Researcher: The target is shikimate kinase from Clostridium: MDNLILVGMPCSGKTTVGQILAEKIKMEFFDSDDYIKSKTQKSIEDIFSEYGEGYFRELERDVILDEISVFHNTIVSTGGGMPTKFDNMERLKKCGTVIYLKNTVENLNERLDRKNRPLFKDPNAIKTLEELLNTRNSIYEKADIIIDCASATPEEICDKILVSINSMNIHF

The starting binder is a 74-residue minibinder: REEKFKKILKYFAKNAKTEDTLWFLFLEFVLDLYEDDEYDEDDEEEEEALELLEKLFAEVFEEFKEEQKKKKKQ

Modelled complex:
Amino acid sequence: MDNLILVGMPCSGKTTVGQILAEKIKMEFFDSDDYIKSKTQKSIEDIFSEYGEGYFRELERDVILDEISVFHNTIVSTGGGMPTKFDNMERLKKCGTVIYLKNTVENLNERLDRKNRPLFKDPNAIKTLEELLNTRNSIYEKADIIIDCASATPEEICDKILVSINSMNIHF
Amino acid sequence: REEKFKKILKYFAKNAKTEDTLWFLFLEFVLDLYEDDEYDEDDEEEEEALELLEKLFAEVFEEFKEEQKKKKKQ
């Protein structure tokens, strides 16, 4: 069915853009991380400390298998890591149109750096952010649609999405 | 909260083979923890948690570096 699935690095605007888009085209909105927290009644750190990272990644996969796979007319905001684990990107592409909200390292780093966190001014942190993006970007770019989000407002991003959807003859 | 962070970070250190891998595991965790793409407003509790995590990581990272030096000398 015609679901729209937003992927991208953390701080790429997936939730804001998704909410605006859902209102504009009258689709439901679903946030996978919010769902996991609500279903488990645990924060992400609680899940990591009690069960480990692997368990959290299995929960993400289960959201795809058990929830997203049966959605209709829904805009999904995914956690940044969700598409990058297991065969999740391939599964997401079977559940709907996957849209990559692409940002530069500079945009992402600006978000982390705004709160004056000394650790993230460390050259090693900057190097690692670049490495993480490079690692994830090859997966995100398997999306059906890639949107350049640099210098764009959430409304402009939504307009780019709508143009791309119309050009691909995807109807809602 | 501190004990949960220490447990997670020490787990990363035990599973990392290099300094680069430890940084990667740490940053990936931080990004997953603060996955909220939207900036409605700052949460003071989350800011304090991130500051604590940064302090703990610095400690764990220095211990990791010393352990790696000992392993290379053997």
């Amino acid at each position: 069915m015609d679901n729209l699935i937003l992927v991208g690095m953390p701080c790429s605007g997936k939730t804001t853009v998704g909410q605006i888009l859902a209102e504009k085209i009258k689709m439901e909105f679903f946030d996978s991380d919010d769902y996991i927290k609500s279903k488990t009644q645990k924060s992400i750190e609680d899940i990591f400390s009690e069960y480990g990272e692997g368990y959290f990644r299995e929960l993400e996969r289960d959201v795809i298998l058990d929830e997203i796979s049966v959605f209709h007319n829904t805009i999904v905001s995914t956690g940044g890591g969700m598409p990058t684990k297991f065969d999740n990107m391939e599964r997401l592409k079977k559940c709907g149109t996957v849209i990559y909200l692409k940002n530069t390292v500079e945009n992402l780093n600006e978000r982390l750096d705004r709160k004056n966190r000394p650790l993230f001014k460390d050259p090693n942190a900057i190097k690692t952010l670049e490495e993480l993006l490079n690692t994830r970007n090859s997966i995100y770019e398997k999306a059906d649609i890639i949107i350049d989000c640099a210098s764009a407002t959430p409304e402009e991003i939504c307009d780019k999405i709508l143009v791309s959807i119309n050009s691909m003859n995807i109807h809602f | 909260r501190e004990e949960k962070f220490k447990k997670i970070l020490k787990y990363f250190a035990k599973n990392a083979k290099t300094e680069d891998t430890l940084w990667f595991l740490f940053l990936e965790f931080v990004l997953d923890l603060y996955e909220d793409d939207e900036y409605d407003e700052d949460d003071e509790e989350e800011e304090e948690a991130l500051e604590l995590l940064e302090k703990l990581f610095a400690e764990v990272f220095e211990e990791f570096k010393e352990e790696q030096k000992k392993k290379k000398k053997q």

Where does it sit?

Modeller: The structures and binding changes here all come from prediction, not measurement. The binder's second helix lies across the target's P10, L112, L119, F120 and L132, near the charged K14, R57, K85 and R136. Its first helix meets the target's E45, F48 and S49, and its fourth reaches the target's R117.

Researcher: If F29M, V30F and D42Y went into the binder, would the predicted complex be more or less stable?

Modeller: About equally stable, so the start remains the running best. On the second helix, M29 keeps the phenylalanine's contact with the target's F48 but loses E45, while F30 reaches beyond the target's F120 to R117 and L119. Y42, in a loop, picks up the target's K115. Binder residue E35 loses its salt bridge to the target's K14, so gains and losses may cancel.

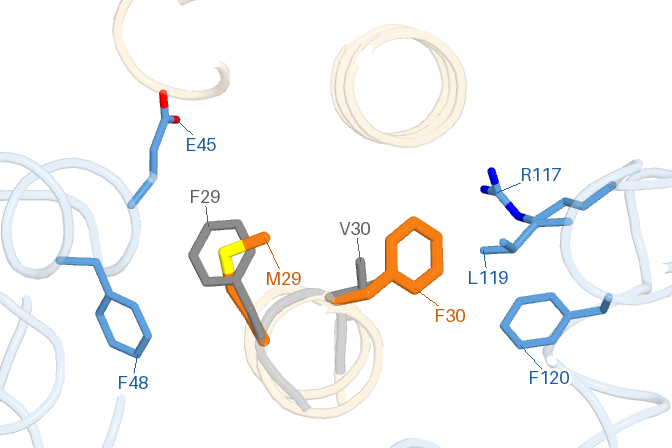
V30F and F29M near the target's F48, L119 and F120, with old side chains gray, new ones orange and target residues blue. Here and below, any dashes link polar atoms that lie close in one sampled model; only those that persist from model to model count as bonds in the text.

Researcher: What verdict would you give E35D, E46F and E47D?

Modeller: Favourable; predicted binding goes up, and this becomes the running best. The shorter D35 keeps the salt bridge to the target's K14 and the hydrogen bond to its G80 backbone. On the fourth helix, D47 pairs with the target's K115 as well as R117, while F46 only grazes R117. Binder residue Y34 also settles against the target's C11 and L112. No mutation can be credited alone.

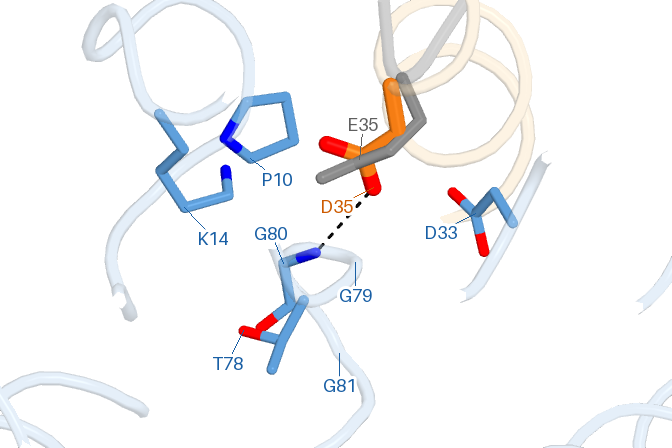
E35D beside the target's P10, K14, D33 and G80.

Researcher: Do R1Y, F26Y and E41D raise, lower or preserve predicted binding?

Modeller: They lower it. Y1, at the binder's tip, gives up arginine's salt bridge to the target's E45, while Y26 rests on the target's L119 as before. On the third helix, E41 had a salt bridge to the target's R114 and a backbone hydrogen bond to K115. D41 keeps neither, perhaps because it lacks the reach.

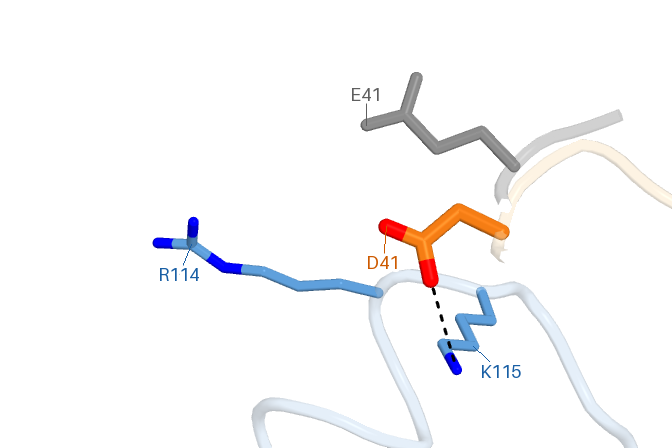
E41D with the target's R114 and K115.

Researcher: How does the F29H, Y34E variant stack up against the running best?

Modeller: Far behind in the prediction, with no reliable placement on the target. In the running best, F29 lies against the target's E45 and F48, and Y34 against its C11, L112 and F120. Putting polar or charged groups at both largely greasy contacts plausibly costs too much.

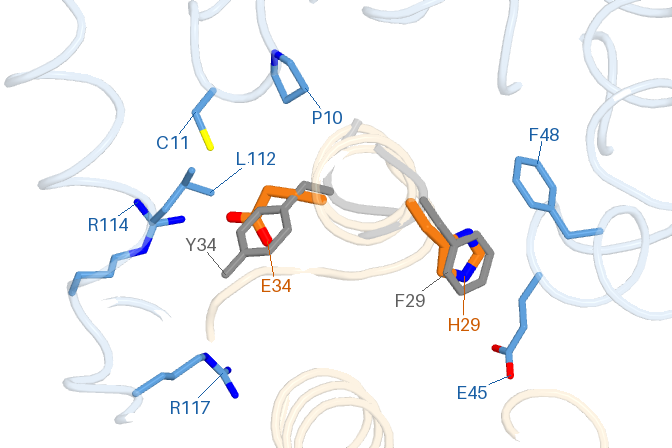
Y34E and F29H with the target's C11, F48 and L112.

Researcher: Do W23R and E41D bring about stronger predicted binding?

Modeller: No, it weakens. W23, early in the second helix, spreads over the target's L119, D122, N124, A125 and T128, whereas R23 touches only N124. A flexible, charged chain is probably a poor substitute for a flat ring. D41 again loses the salt bridge to the target's R114, so either mutation could be responsible.

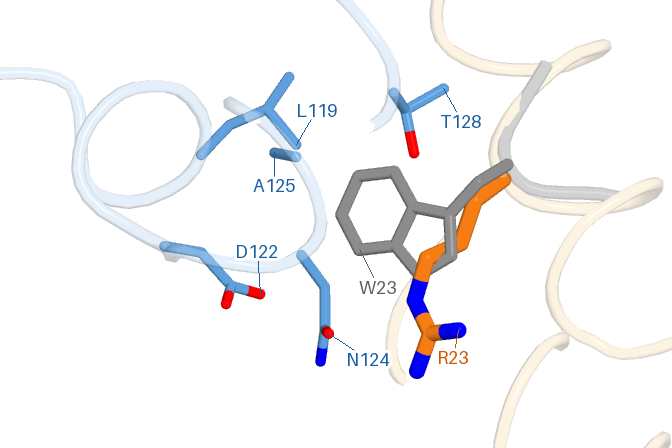
W23R with the target's L119, D122, N124, A125 and T128.

Researcher: Has predicted binding improved with W23T, F29Y and L33H?

Modeller: No, it has declined sharply, and the binder shifts position. The small T23 just brushes the target's T128, abandoning the rest of tryptophan's patch. Y29 keeps the target's F48 but loses E45, and H33 extends from the target's I44 to F48 and F56. Those additions apparently cannot make up for the losses.

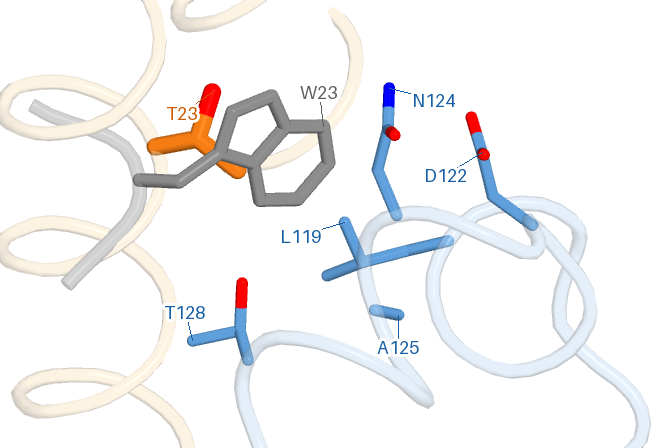
W23T with the target's L119, A125 and T128.

Researcher: With Y34L, F46Q and L50E, would the complex be more or less stable?

Modeller: About equally stable, as modelled, so the running best stays. L34 trades tyrosine's packing and its hydrogen bonds to the target's L112 and R117 for contact with P10 and R111. Q46 hardly engages the target. E50, on the fourth helix, replaces packing on the target's R117 with salt bridges to R111 and R117. Position 34 seems able to do without a ring, though E50 may be compensating.

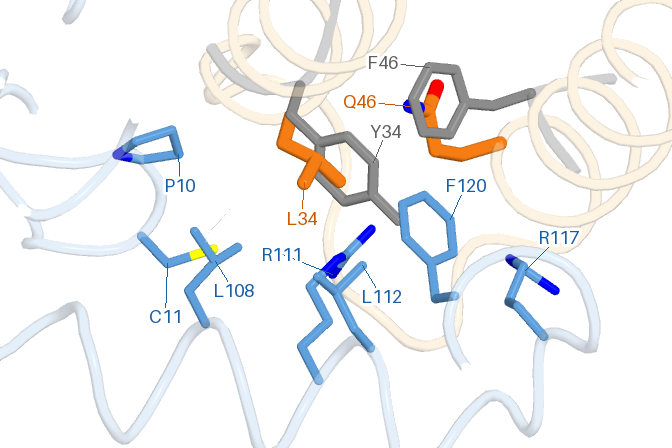
Y34L and F46Q with the target's P10, R111, L112 and R117.

Researcher: What is the verdict on E28L and L50V?

Modeller: Unfavourable; predicted binding goes down. E28, midway along the second helix, forms salt bridges with the target's K85 and R136, despite lying near its acidic E53. L28 exchanges these for packing on the target's L132, while V50 still touches the target's R117. Leaving that charged cluster without a polar partner may be the cost.

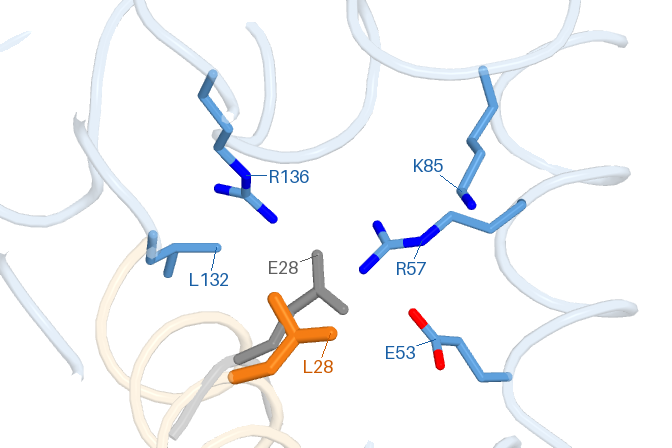
E28L among the target's E53, K85, L132 and R136.

Researcher: Do R1M and E28Q raise, lower or preserve binding?

Modeller: They are predicted to preserve it, and neither is carried forward. M1 loses the salt bridge to the target's E45. Q28 loses its salt bridges too, but hydrogen bonds to the target's E53 where glutamate faced a like charge. This suggests that polarity matters more than charge at 28, and that R1's ion pair is dispensable.

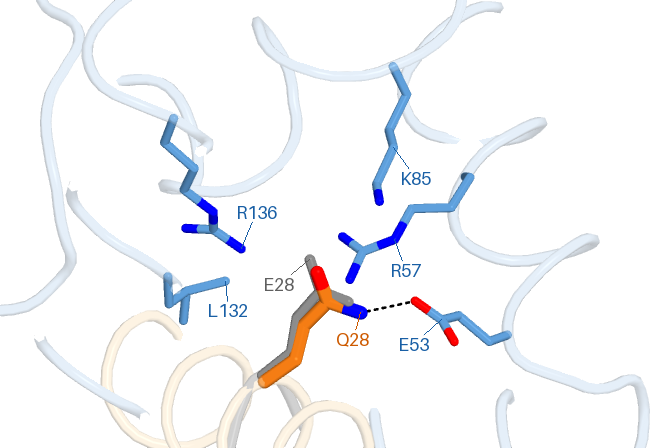
E28Q among the target's E53, K85 and R136.

Researcher: How does a design with K7S, W23N and E28W compare with the running best?

Modeller: It falls far behind, and the prediction finds no convincing binding position. The mutations remove K7's hydrogen bond to the target's S49 backbone, W23's broad packing and E28's salt bridges. A bulky ring probably suits the charged surroundings of 28 poorly, but the effects cannot be separated.

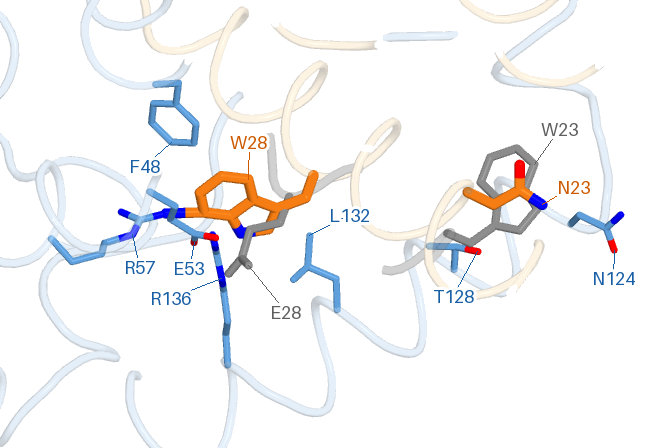
E28W and W23N with the target's E53, N124, T128 and R136.

Researcher: Do R1H, Y34F and L50E give stronger binding?

Modeller: No, predicted binding weakens. H1 hydrogen bonds to the target's E45 in place of a salt bridge, and E50 pairs with the target's R117. F34, however, has no lasting contact, and the neighbouring D35 loses its hold on the target's G79 and G80. Tyrosine's hydroxyl may have kept the ring seated, whereas leucine found another way to pack.

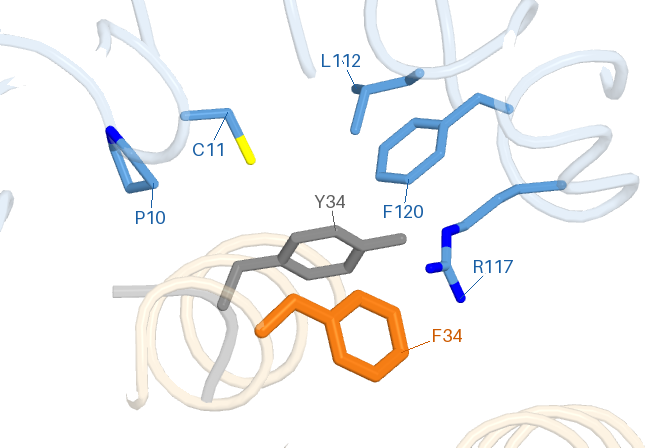
Y34F with the target's C11, L112, R117 and F120.

Researcher: Is predicted binding improved in the F12L, F24M version?

Modeller: No, it is on a par, and the running best stands. L12, on the first helix, no longer reaches the target's F48. M24, on the second, keeps the target's L132 and adds T128 and E131. Either the changes offset each other or neither ring is essential.

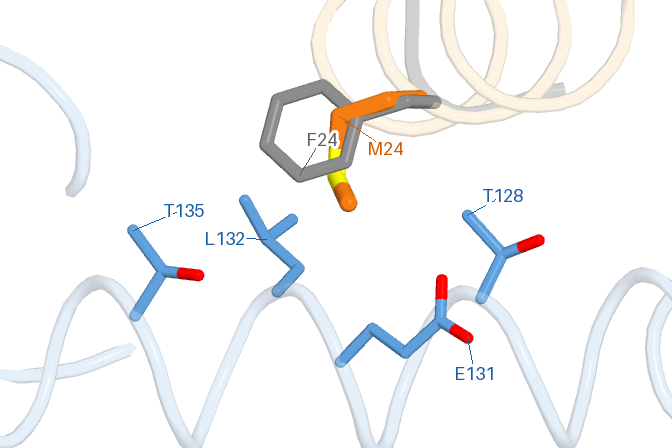
F24M with the target's T128, E131 and L132.

Researcher: If I8W, W23Y and D35Y went in, would the complex be more or less stable?

Modeller: Much less stable by prediction, with no dependable pose to inspect. I8 had nestled against the target's F48 and S49, W23 covered the patch around the target's A125, and D35 paired with the target's K14 beside its glycine loop. Large rings at 8 and 35 might not fit, and Y35 lacks the charge. The result says little about Y23 itself.

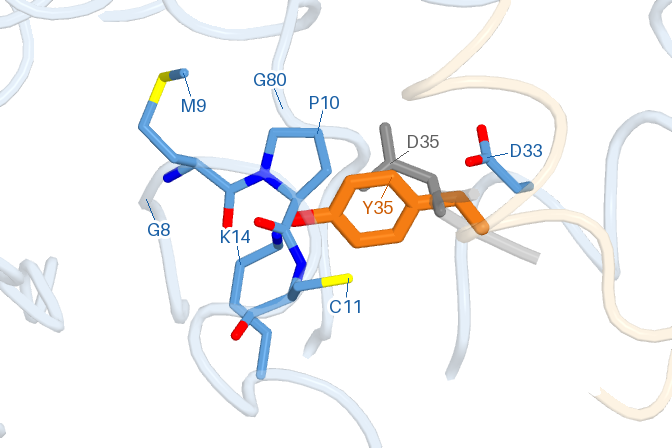
D35Y laid onto the earlier design's pose, beside the target's P10, K14 and G80.

Researcher: What verdict would you give E28W, F29I and D36I?

Modeller: Strongly unfavourable; predicted binding drops, and the binder's placement is uncertain. The design gives up E28's salt bridges, F29's ring against the target's F48, and the salt bridge from loop residue D36 to the target's K37. Replacing both acids with hydrophobic groups plausibly mismatches this charged surface.

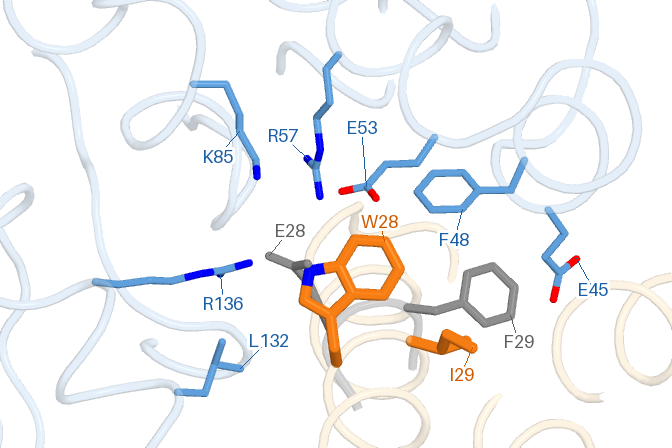
E28W and F29I with the target's F48, E53, K85 and R136.

Researcher: Do L27F and Y34M raise, lower or preserve predicted binding?

Modeller: They raise it greatly, giving a new running best. On the second helix, L27 touched the target's T128 and L129, whereas F27 lies among L119, F120, A125 and L129. M34 gives up tyrosine's hydrogen bonds and fits against the target's P10, L108, R111 and L112. Both seem to fill hydrophobic space better, one by size and one by flexibility, although their shares are unknown.

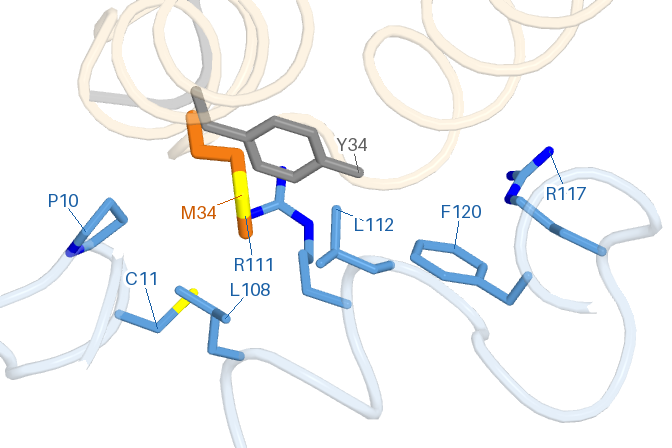
Y34M with the target's P10, L108, R111 and L112.

Researcher: How does F29Y with D35L and E38H stack up against the running best?

Modeller: Far behind it in predicted binding. Y29 still meets the target's F48, and H38, on the third helix, skims the target's K37 where glutamate lay near the like-charged E45. The clearest loss is at 35, where leucine makes neither the salt bridge to the target's K14 nor the hydrogen bond to G80. That site probably needs an acid.

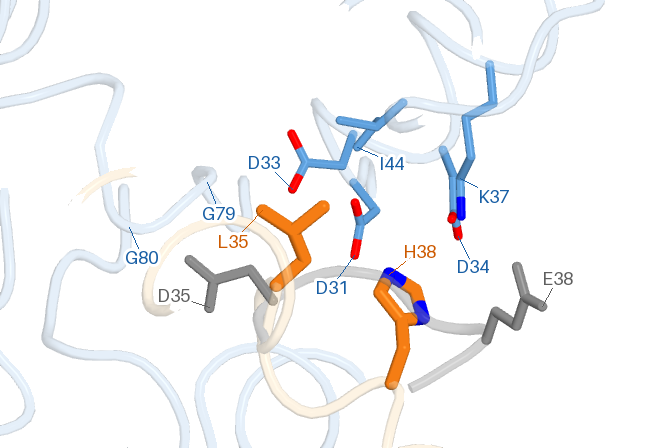
D35L and E38H with the target's D33, K37, G79 and G80.

Researcher: Do M34D, F46M and E51M bring about stronger binding?

Modeller: No, predicted binding weakens greatly. The binder's D34 forms a salt bridge with the target's R111 but loses methionine's packing on P10, L108 and L112. M46 also lets go of the target's R111, and M51 stays peripheral. As with Y34E, a charge seems a poor match for this mostly hydrophobic pocket, even with an ion pair.

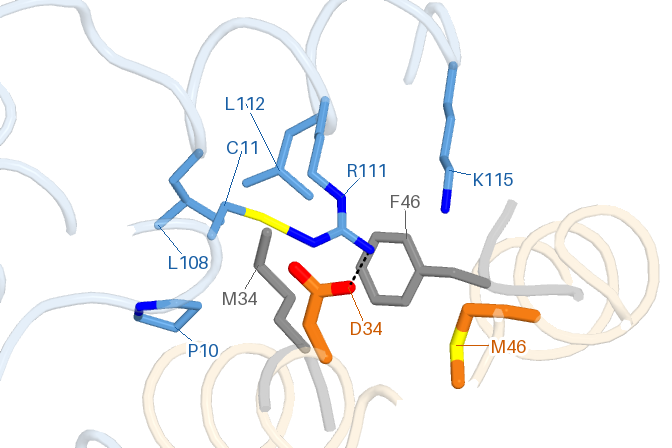
M34D and F46M with the target's P10, L108, R111 and L112.

Researcher: Compared with the running best, has predicted binding improved with R1M, W23Y and D36Q?

Modeller: Yes, it has improved, and all are kept. Y23 loses the target's L119 but still covers N124, A125 and T128, and adds a hydrogen bond to D122. Q36 gives up the salt bridge to the target's K37, sheds a like-charge clash with E45 and hydrogen bonds to the target's D33. M1 makes no stable contact, so the other mutations are the likelier contributors. The earlier drop with W23Y probably came from its companions.

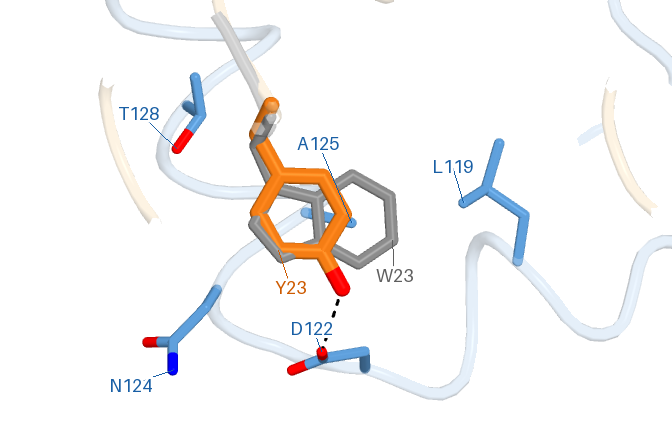
W23Y with the target's D122, N124, A125 and T128.

Researcher: Which design is best overall?

Modeller: That last one, which carries R1M, W23Y, L27F, Y34M, E35D, D36Q, E46F and E47D. It has a confidently modelled interface and is predicted to bind far better than the start: MEEKFKKILKYFAKNAKTEDTLYFLFFEFVLDLMDQDEYDEDDEEFDEALELLEKLFAEVFEEFKEEQKKKKKQ

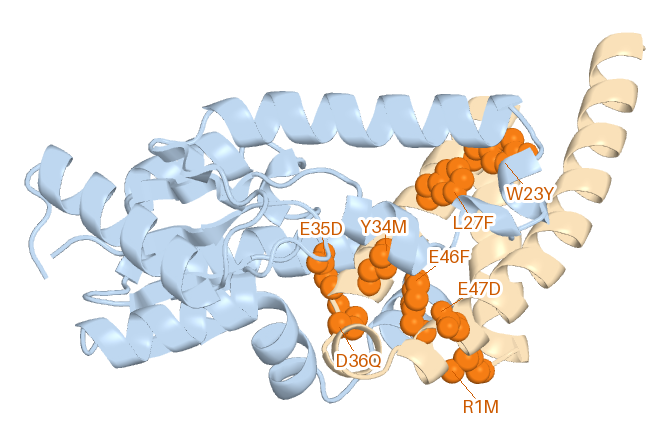
The final complex, with the target pale blue, the binder pale orange and side chains that differ from the start as orange spheres.

Researcher: What does this target want from a binder?

Modeller: The predictions favour an interface carried by the second helix, though every design changed several residues together. They favour an aromatic ring at binder position 23, phenylalanine at 27 against the target's L119 and F120, and flexible, hydrophobic methionine at 34 against its L108 and L112. At 29, phenylalanine or methionine suits the target's F48.

Around that core, they favour an acid at binder position 35 for the target's K14 and G80, glutamate or glutamine at 28, and glutamine at 36 beside the target's acidic residues. The designs predicted to bind less well suggest avoiding small or charged residues at 23, hydrophobic ones at 28 or 35, acids at 34, and a shortened acid at 41.